# Mutating a minibinder against L-fuculose phosphate aldolase

The surface this binder covers on L-fuculose phosphate aldolase, from Gammaproteobacteria, combines a largely hydrophobic strand with neighbouring helices that carry both charged and nonpolar side chains. The 90-residue minibinder pairs its sixth strand with that target strand through backbone hydrogen bonds, while its fourth and fifth strands lie against a helix. All structures and binding outcomes here come from computation, not measurement.

Target sequence: MERNKLARQIIDTCLEMTRLGLNQGTAGNVSVRYQDGMLITPTGIPYEKLTESHIVFIDGNGKHEEGKLPSSEWRFHMAAYQSRPDANAVVHIMPFIARQFPFLTDRSPLFTT

Starting binder: PPNALIIELTRTNDDDDRPTFRVRITVIDDDDRPVEIDVDITVRVDDDGDIRVIVRVIVRFPDGVVQVNFAPFMGPGDKVVVIVPFPFPQ

Predicted starting complex, target first:
């Protein structure tokens, strides 16, 4: 698949994850397998400001594009691909943990569509 | 391996009119705490005809609840791995 389409799909995935998890405070990074390496979200750029050119390529040796800074957790993604050769994408999430009150079921809003 | 929640979503067929999926959820927990797991899956076709899969996973531990939302695009044979390490953020 073309690099620019994959980069747009990464961005759209991040935006939808944020929309779906707004009340849960999701922080994460997304990569897809590309060539001998991966395309991954950058460090330090809010998802709403991401463009395709911000998405970083890291090759199979861990070398990333000059002038671009990938997610600080890029090594975690690379290790996941190495241990799971059939994986096409990796999402690494640090979700917000909500406590349940003993007598209330939290019917958390699900942001669909 | 360290304690983690691992969610594996696989697109299992080639038919875009009736796409099928498998979800495998693995809880790696040294304490082997009992968990309850709810999964909701919704499939959407976007304006470009691409298949988006909207997944909500709720895992209920004795000491807390984790909700994981993700919405990848999935072509035939694609596999997405979601990894949520333990302990969770404070």
């Amino acid at each position: 698949m073309e690099r620019n389409k994959l980069a747009r799909q990464i961005i759209d995935t991040c935006l939808e994850m944020t929309r779906l998890g707004l009340n849960q405070g999701t922080a994460g990074n997304v990569s897809v397998r590309y060539q001998d390496g991966m395309l991954i979200t950058p460090t330090g750029i809010p998802y709403e400001k991401l463009t395709e050119s911000h998405i970083v390529f890291i090759d199979g040796n861990g070398k990333h594009e000059e002038g671009k800074l990938p997610s600080s957790e890029w090594r975690f993604h690379m290790a996941a691909y190495q241990s799971r050769p059939d994986a096409n994408a990796v999402v690494h999430i640090m979700p917000f943990i909500a406590r349940q009150f003993p007598f209330l079921t939290d019917r958390s809003p699900l942001f669909t569509t | 391996p360290p304690n983690a929640l691992i969610i594996e979503l696989t697109r299992t067929n080639d038919d875009d009119d009736r796409p099928t999926f498998r979800v495998r959820i693995t809880v790696i927990d040294d304490d082997d705490r009992p968990v309850e797991i709810d999964v909701d899956i919704t499939v959407r076709v976007d304006d470009d005809g691409d298949i988006r899969v909207i997944v909500r996973v709720i895992v209920r531990f004795p000491d807390g609840v984790v909700q994981v939302n993700f919405a990848p695009f999935m072509g035939p044979g694609d596999k997405v791995v979601v990894i949520v390490p333990f302990p969770f953020p404070q």

Each mutant is compared with its parent, the best design so far. Residues belong to the binder unless marked as the target's.

## D40L/R44S/F73M

Does D40L/R44S/F73M leave the binder's affinity intact? No, predicted affinity drops. In the parent, F73 on strand 5 rests against target Q9 and D12, while D40 and R44 on strand 3 have no steady contact with the target. The mutant cannot be placed reliably. Trading a flat ring for flexible methionine may weaken the helix contact, but the strand 3 mutations could also contribute.

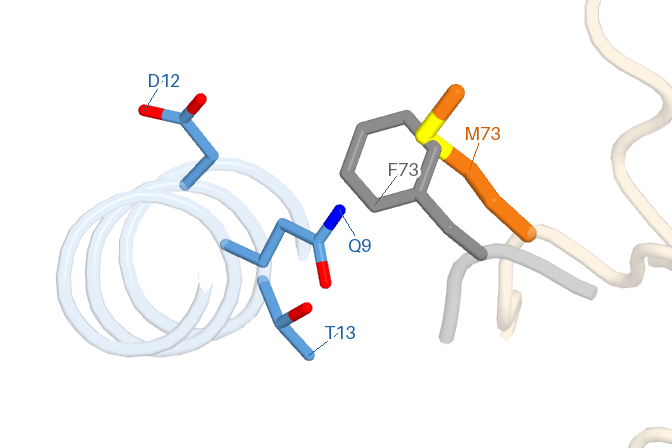
F73M beside target Q9, D12 and T13, with the old side chain gray, the new one orange and target residues blue. The close-ups each come from a single predicted structure, whose polar contacts are dashed; some don't hold up in repeat predictions, and the text doesn't count them.

## V82Q

Would the V82Q mutant bind the target less well than the parent? Yes, it is predicted to bind far less well. V82, in the middle of strand 6, nestles against target V91 and I93. With glutamine there, no dependable binding arrangement emerges, probably because a polar amide is costly to bury between these hydrophobic side chains.

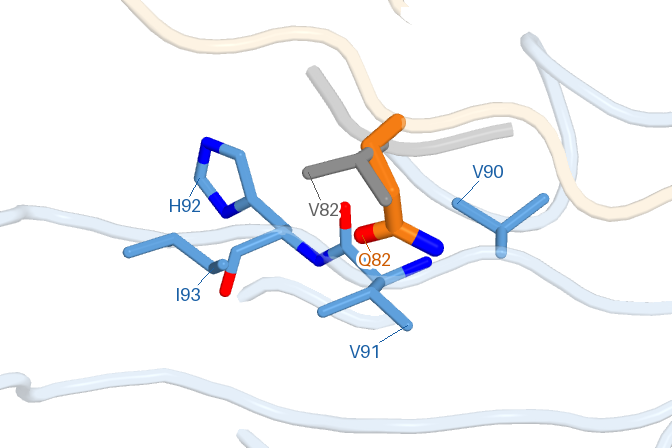
V82Q laid onto the parent's pose, with target V90, V91, H92 and I93.

## F70G

Should F70G be avoided? Yes, modelled binding drops sharply. F70 on strand 5 presses against target M17, and the mutant's position on the target is uncertain. Glycine removes the whole side chain and tends to destabilize strands, so both packing and fold may suffer.

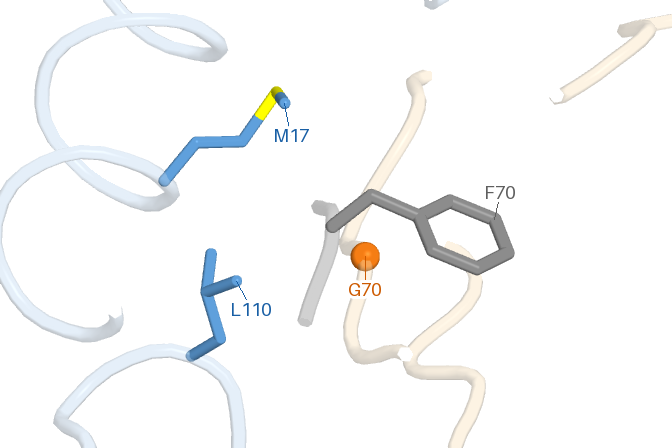
F70G with target M17 and L110.

## F73S

Does F73S leave affinity intact? No, computed affinity falls steeply. The ring that lies across target Q9 and D12 gives way to a small hydroxyl-bearing side chain, and the complex is no longer well defined. This single mutation suggests that even a polar stretch of helix benefits from a broad packing partner.

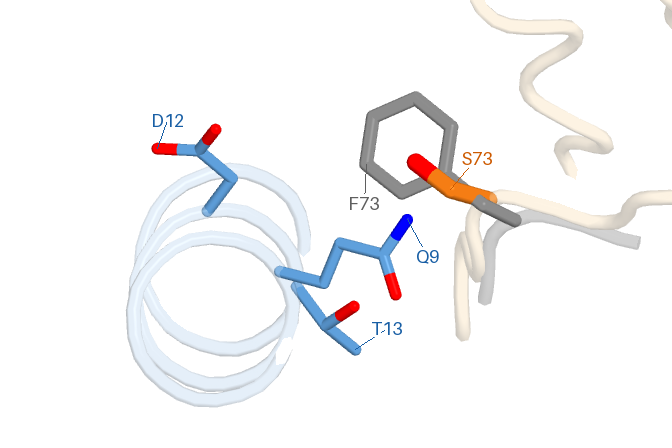
F73S with target Q9, D12 and T13.

## F73P

Would the F73P mutant bind less well than the parent? Yes, weaker binding is predicted. Where phenylalanine covers target Q9 and D12, proline only grazes target Q9 and T13. The binder shifts, losing the salt bridge from D50 to target K5, while E8 gains one to target R84 and D78 hydrogen-bonds to target N88. These gains apparently do not cover the losses.

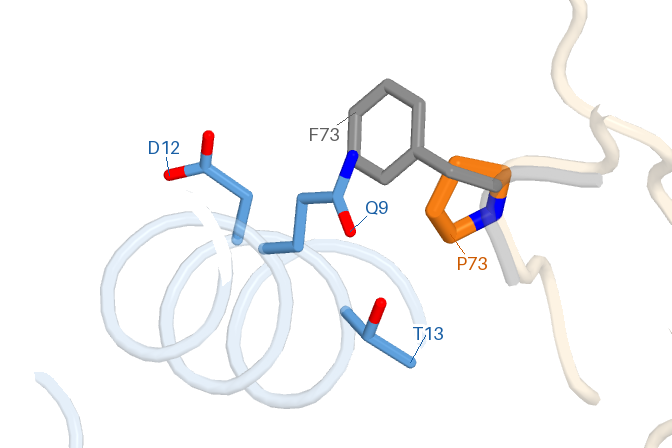
F73P with target Q9, D12 and T13.

## R52S/V81W/V84T

Should R52S/V81W/V84T be avoided? Yes, predicted binding is much weaker. In the parent, R52 on strand 4 leans on target E16. On strand 6, V84 meets target P95, and V81 touches target R84 while its backbone pairs with target A89 and V91. The mutant has no trustworthy placement. Bulky tryptophan may crowd the paired strands, though the shorter serine or more polar threonine could also be responsible.

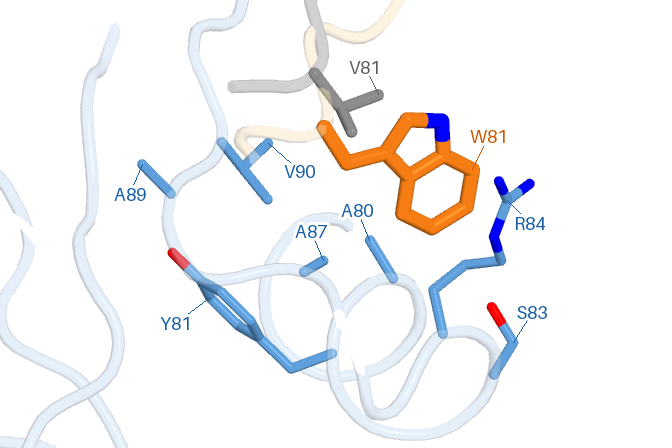
V81W with target A80, Y81, S83, R84, A87, A89 and V90.

## R44Y/D50S/V65I

Does R44Y/D50S/V65I preserve affinity? No, modelled affinity drops. D50 on strand 4 forms a salt bridge with target K5, V65 on strand 5 brushes target I97, A98 and Q100, and R44 has no lasting target partner. How the mutant docks is unclear. Losing the charge pair is a plausible cause, but D50S is not tested alone.

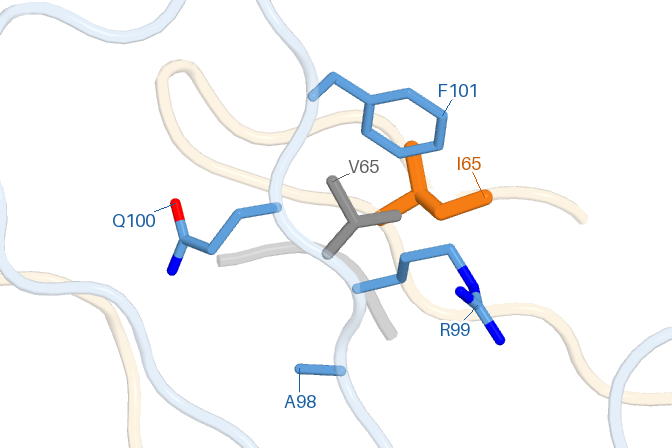
V65I with target A98, R99, Q100 and F101.

## I54A

Would the I54A mutant bind less well than the parent? Yes, it is expected to bind much less well. I54 on strand 4 makes a hydrophobic contact with target L20. Alanine is probably too short to fill that space, and the prediction no longer settles on a clear complex.

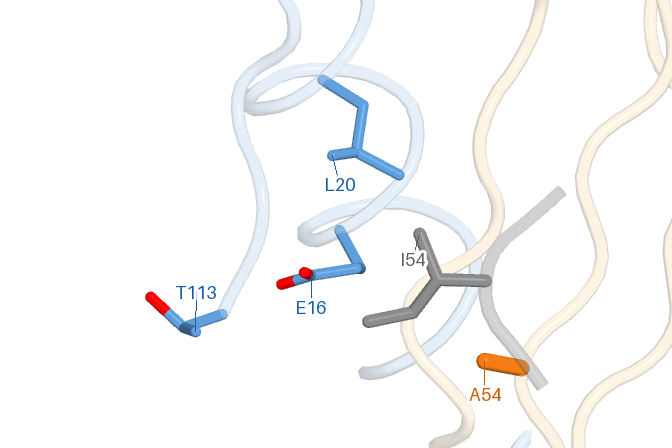
I54A laid onto the parent's pose, with target E16, L20 and T113.

## V68I/V82Y

Should V68I/V82Y be avoided? Yes, computed binding drops. V68 on strand 5 only skims target I93, whereas I68 sits against target L22. Y82 keeps valine's partners, target V91 and I93.

The binder moves, however, perhaps to accommodate the added bulk. D50 loses target K5 and I54 loses target L20, while R52 trades packing for a salt bridge with target E16. New links from E8 to target R84 and from D78 to target N88 seem insufficient to compensate.

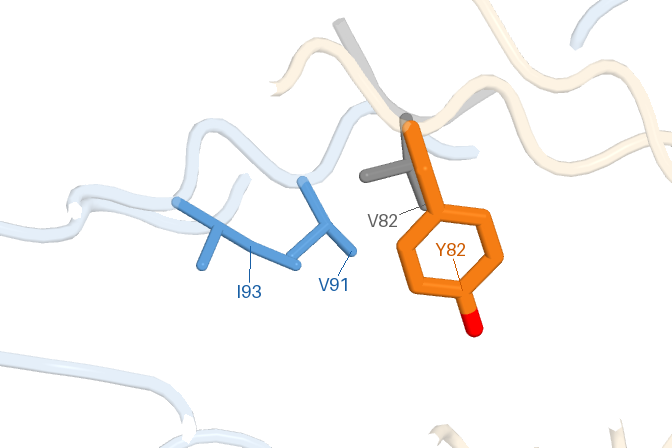
V82Y with target V91 and I93.

## F70D

Does F70D leave affinity intact? No, predicted affinity drops greatly. Aspartate puts a negative charge where the ring meets target M17, and no convincing complex results. Shedding water from a carboxylate beside a nonpolar side chain is probably unfavorable.

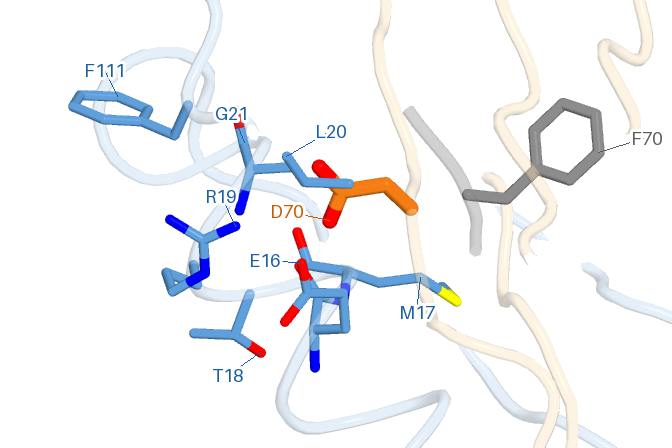
F70D laid onto the parent's pose, with target E16, M17, T18, R19, L20, G21 and F111.

## F70N

Would the F70N mutant bind less well than the parent? Yes, far less well in the prediction. Neutral asparagine also leaves the docking unresolved, so charge alone is unlikely to explain F70D. Glycine, aspartate and asparagine all lack a large hydrophobic surface to offer target M17, which is the likelier common cause.

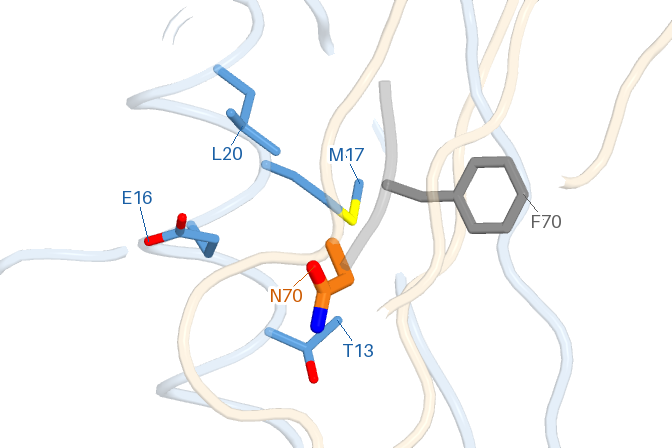
F70N laid onto the parent's pose, with target T13, E16, M17 and L20.

## R60L/F70Q/F73M

Should R60L/F70Q/F73M be avoided? Yes, modelled binding falls heavily. R60 on strand 4 has no consistent target contact, but the other mutations remove both the ring against target M17 and the ring against target Q9 and D12. The mutant cannot be positioned with confidence. This fits the earlier losses at 70 and 73, without separating their shares.

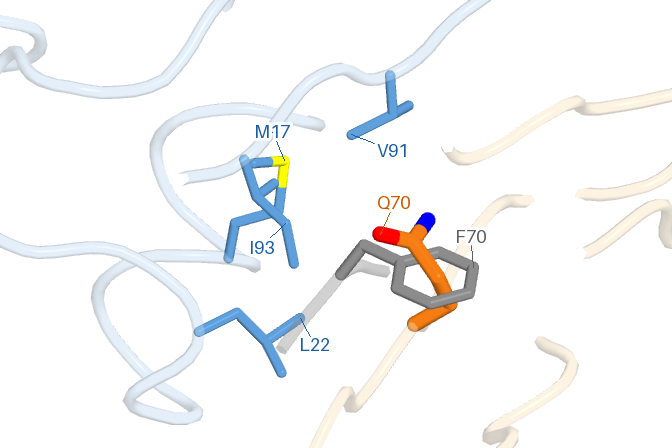
F70Q with target M17, L22, V91 and I93.

## I6P/F73L

Does I6P/F73L keep affinity intact? No, computed affinity is far lower. I6 on strand 1 only just reaches target R84, while F73 lies on target Q9 and D12, and the mutant's binding mode is uncertain. Proline may disrupt strand 1, and leucine may replace a flat ring poorly. The starting design is still the parent.

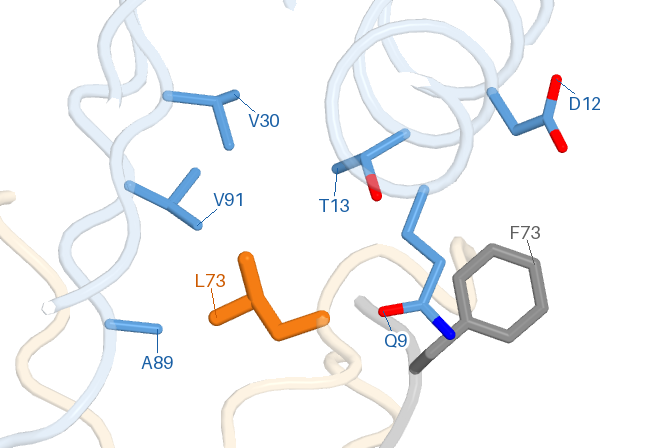
F73L with target Q9, D12, T13, V30, A89 and V91.

## D63R/N69Y

Would the D63R/N69Y mutant bind less well than the parent? No, it is predicted to bind far better, and it becomes the new parent. Loop residue D63 has no steady target contact, whereas R63 lightly touches target R99 and Q100. On strand 5, Y69 keeps asparagine's contact with target L20 and adds target Q24.

Elsewhere, E8 gains a salt bridge to target R84, V68 settles against target I93, and I83 switches its packing from target F76 to target H92. The changed loop charge or the extra nonpolar surface at 69 could each help, and neither can take sole credit.

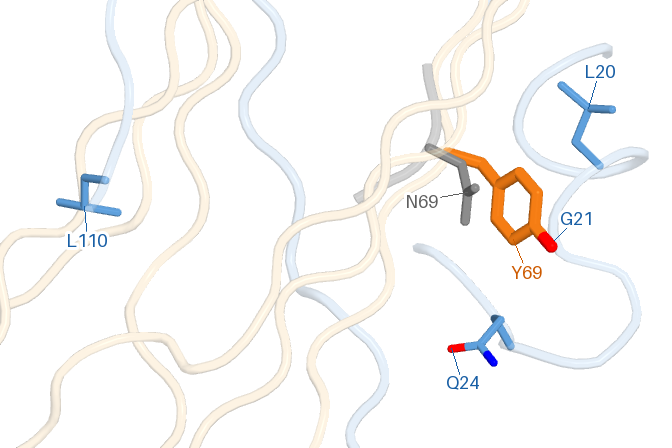
N69Y with target L20, G21, Q24 and L110.

## Y69N/V81I

Should Y69N/V81I be avoided? Yes, predicted binding drops. The restored N69 touches target L20 and hydrogen-bonds to its backbone, but gives up target Q24. I81 retains valine's strand pairing and contact with target R84, while F88 loses target I97. A polar amide may suit position 69 less well, although V81I could share the blame.

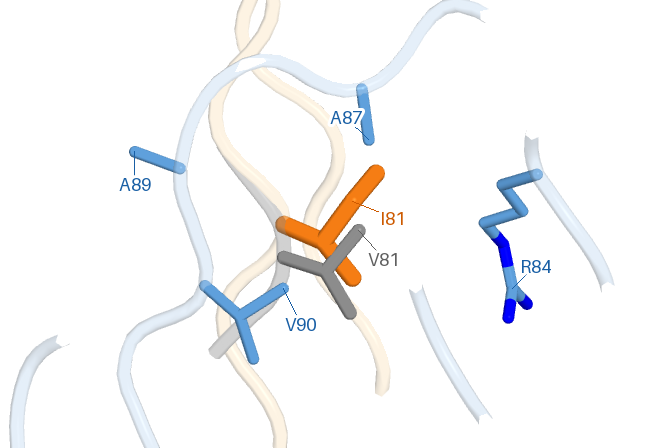
V81I with target R84, A87, A89 and V90.

## Y69A

Does Y69A leave affinity unchanged? No, predicted affinity actually increases, and the mutation is carried forward. Tyrosine contacts target L20 and Q24, whereas alanine tucks against target L20 and L22. Nearby, Q67 gains packing against target F96. The ring is therefore dispensable, and a small nonpolar side chain may let strand 5 fit the two leucines more closely.

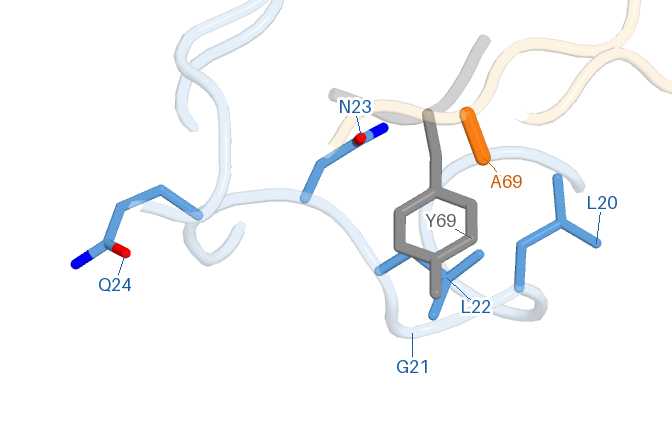
Y69A with target L20, G21, L22, N23 and Q24.

## D38I/P72A/P87R

Would the D38I/P72A/P87R mutant bind less well than the parent? No, it is modelled to bind better, and all three mutations are kept. Both before and after, position 38 on strand 3 lacks a steady target contact, position 72 on strand 5 grazes target T13, and loop position 87 scarcely reaches target I97. These contacts do not explain the gain.

The effect may be indirect. I54 replaces R52 in packing against target E16, V68 gains target P95, and P89 makes a backbone hydrogen bond to target R99.

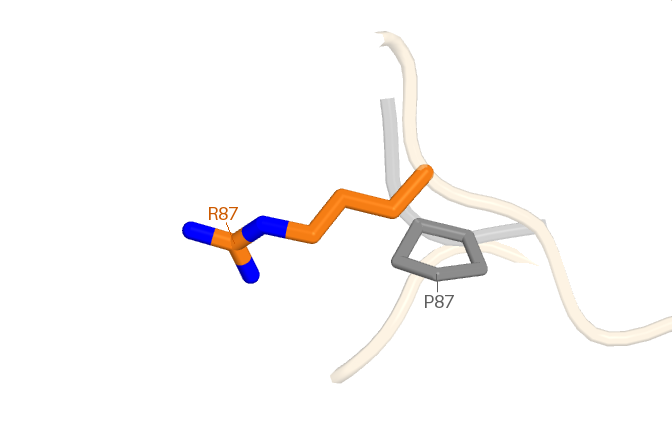
P87R, with no target residue close enough to be drawn.

## R63M/P85S

Should R63M/P85S be avoided? Yes, computed binding drops sharply. In this parent, R63 shares a backbone hydrogen bond with target Q100, which M63 loses. On strand 6, S85 keeps proline's packing against target H92 and M94 and adds hydrogen bonds with target H92 and I93.

Yet the binder shifts, and D50 loses its bonds to target K5 and Q9. Fresh packing by P1, F61 and F70, on target F76, I97 and L22 respectively, apparently fails to compensate. Either mutation could drive the shift, and extra local hydrogen bonds do not guarantee a better interface.

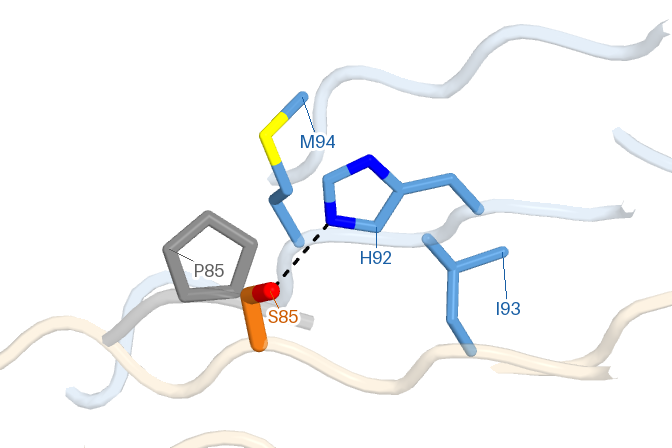
P85S with target H92, I93 and M94.

## D38I/D63R/N69A/P72A/P87R

The best design overall carries these five mutations. It is predicted to bind far better than the start, with a confidently modelled interface.

Final binder: PPNALIIELTRTNDDDDRPTFRVRITVIDDDDRPVEIIVDITVRVDDDGDIRVIVRVIVRFPRGVVQVAFAAFMGPGDKVVVIVPFRFPQ

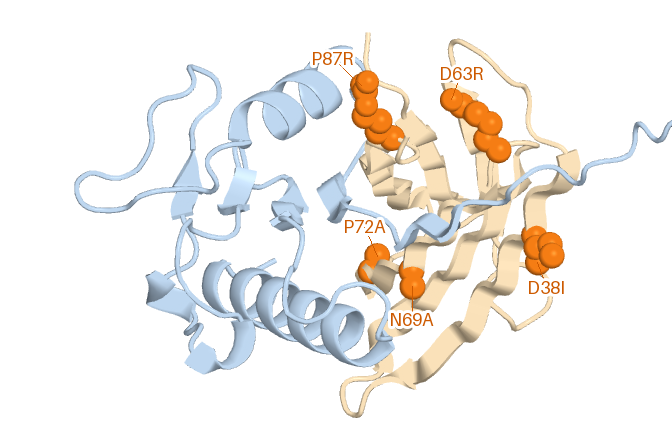
The whole final complex, with the target pale blue, the binder pale orange and side chains that differ from the start as orange spheres.

## What this target wants from a binder

The predictions favor a binder strand, positions 79 to 83, paired backbone to backbone with target N88 through I93. Compact hydrophobic residues suit its middle, especially valine at 82, where glutamine is very costly. In the final design, R63, V65 and Q67 add backbone bonds to target Q100, A98 and F96.

Along the target helix, the predictions favor isoleucine at 54 against target L20, alanine at 69 against target L20 and L22, and phenylalanine at 73 across target Q9 and D12. Phenylalanine at 70 is also worth keeping: every replacement tried fares far worse, although its contact with target M17 is not among the final design's main ones. Salt bridges from E8, D50 and R52 to target R84, K5 and E16 complete the interface, though none is tested alone.

The predictions argue against shrinking 54, placing small or polar residues at 70 or 73, and combining R63M with P85S. Added bulk at 81 or 82 also looks unfavorable, though that evidence comes only from combined mutations.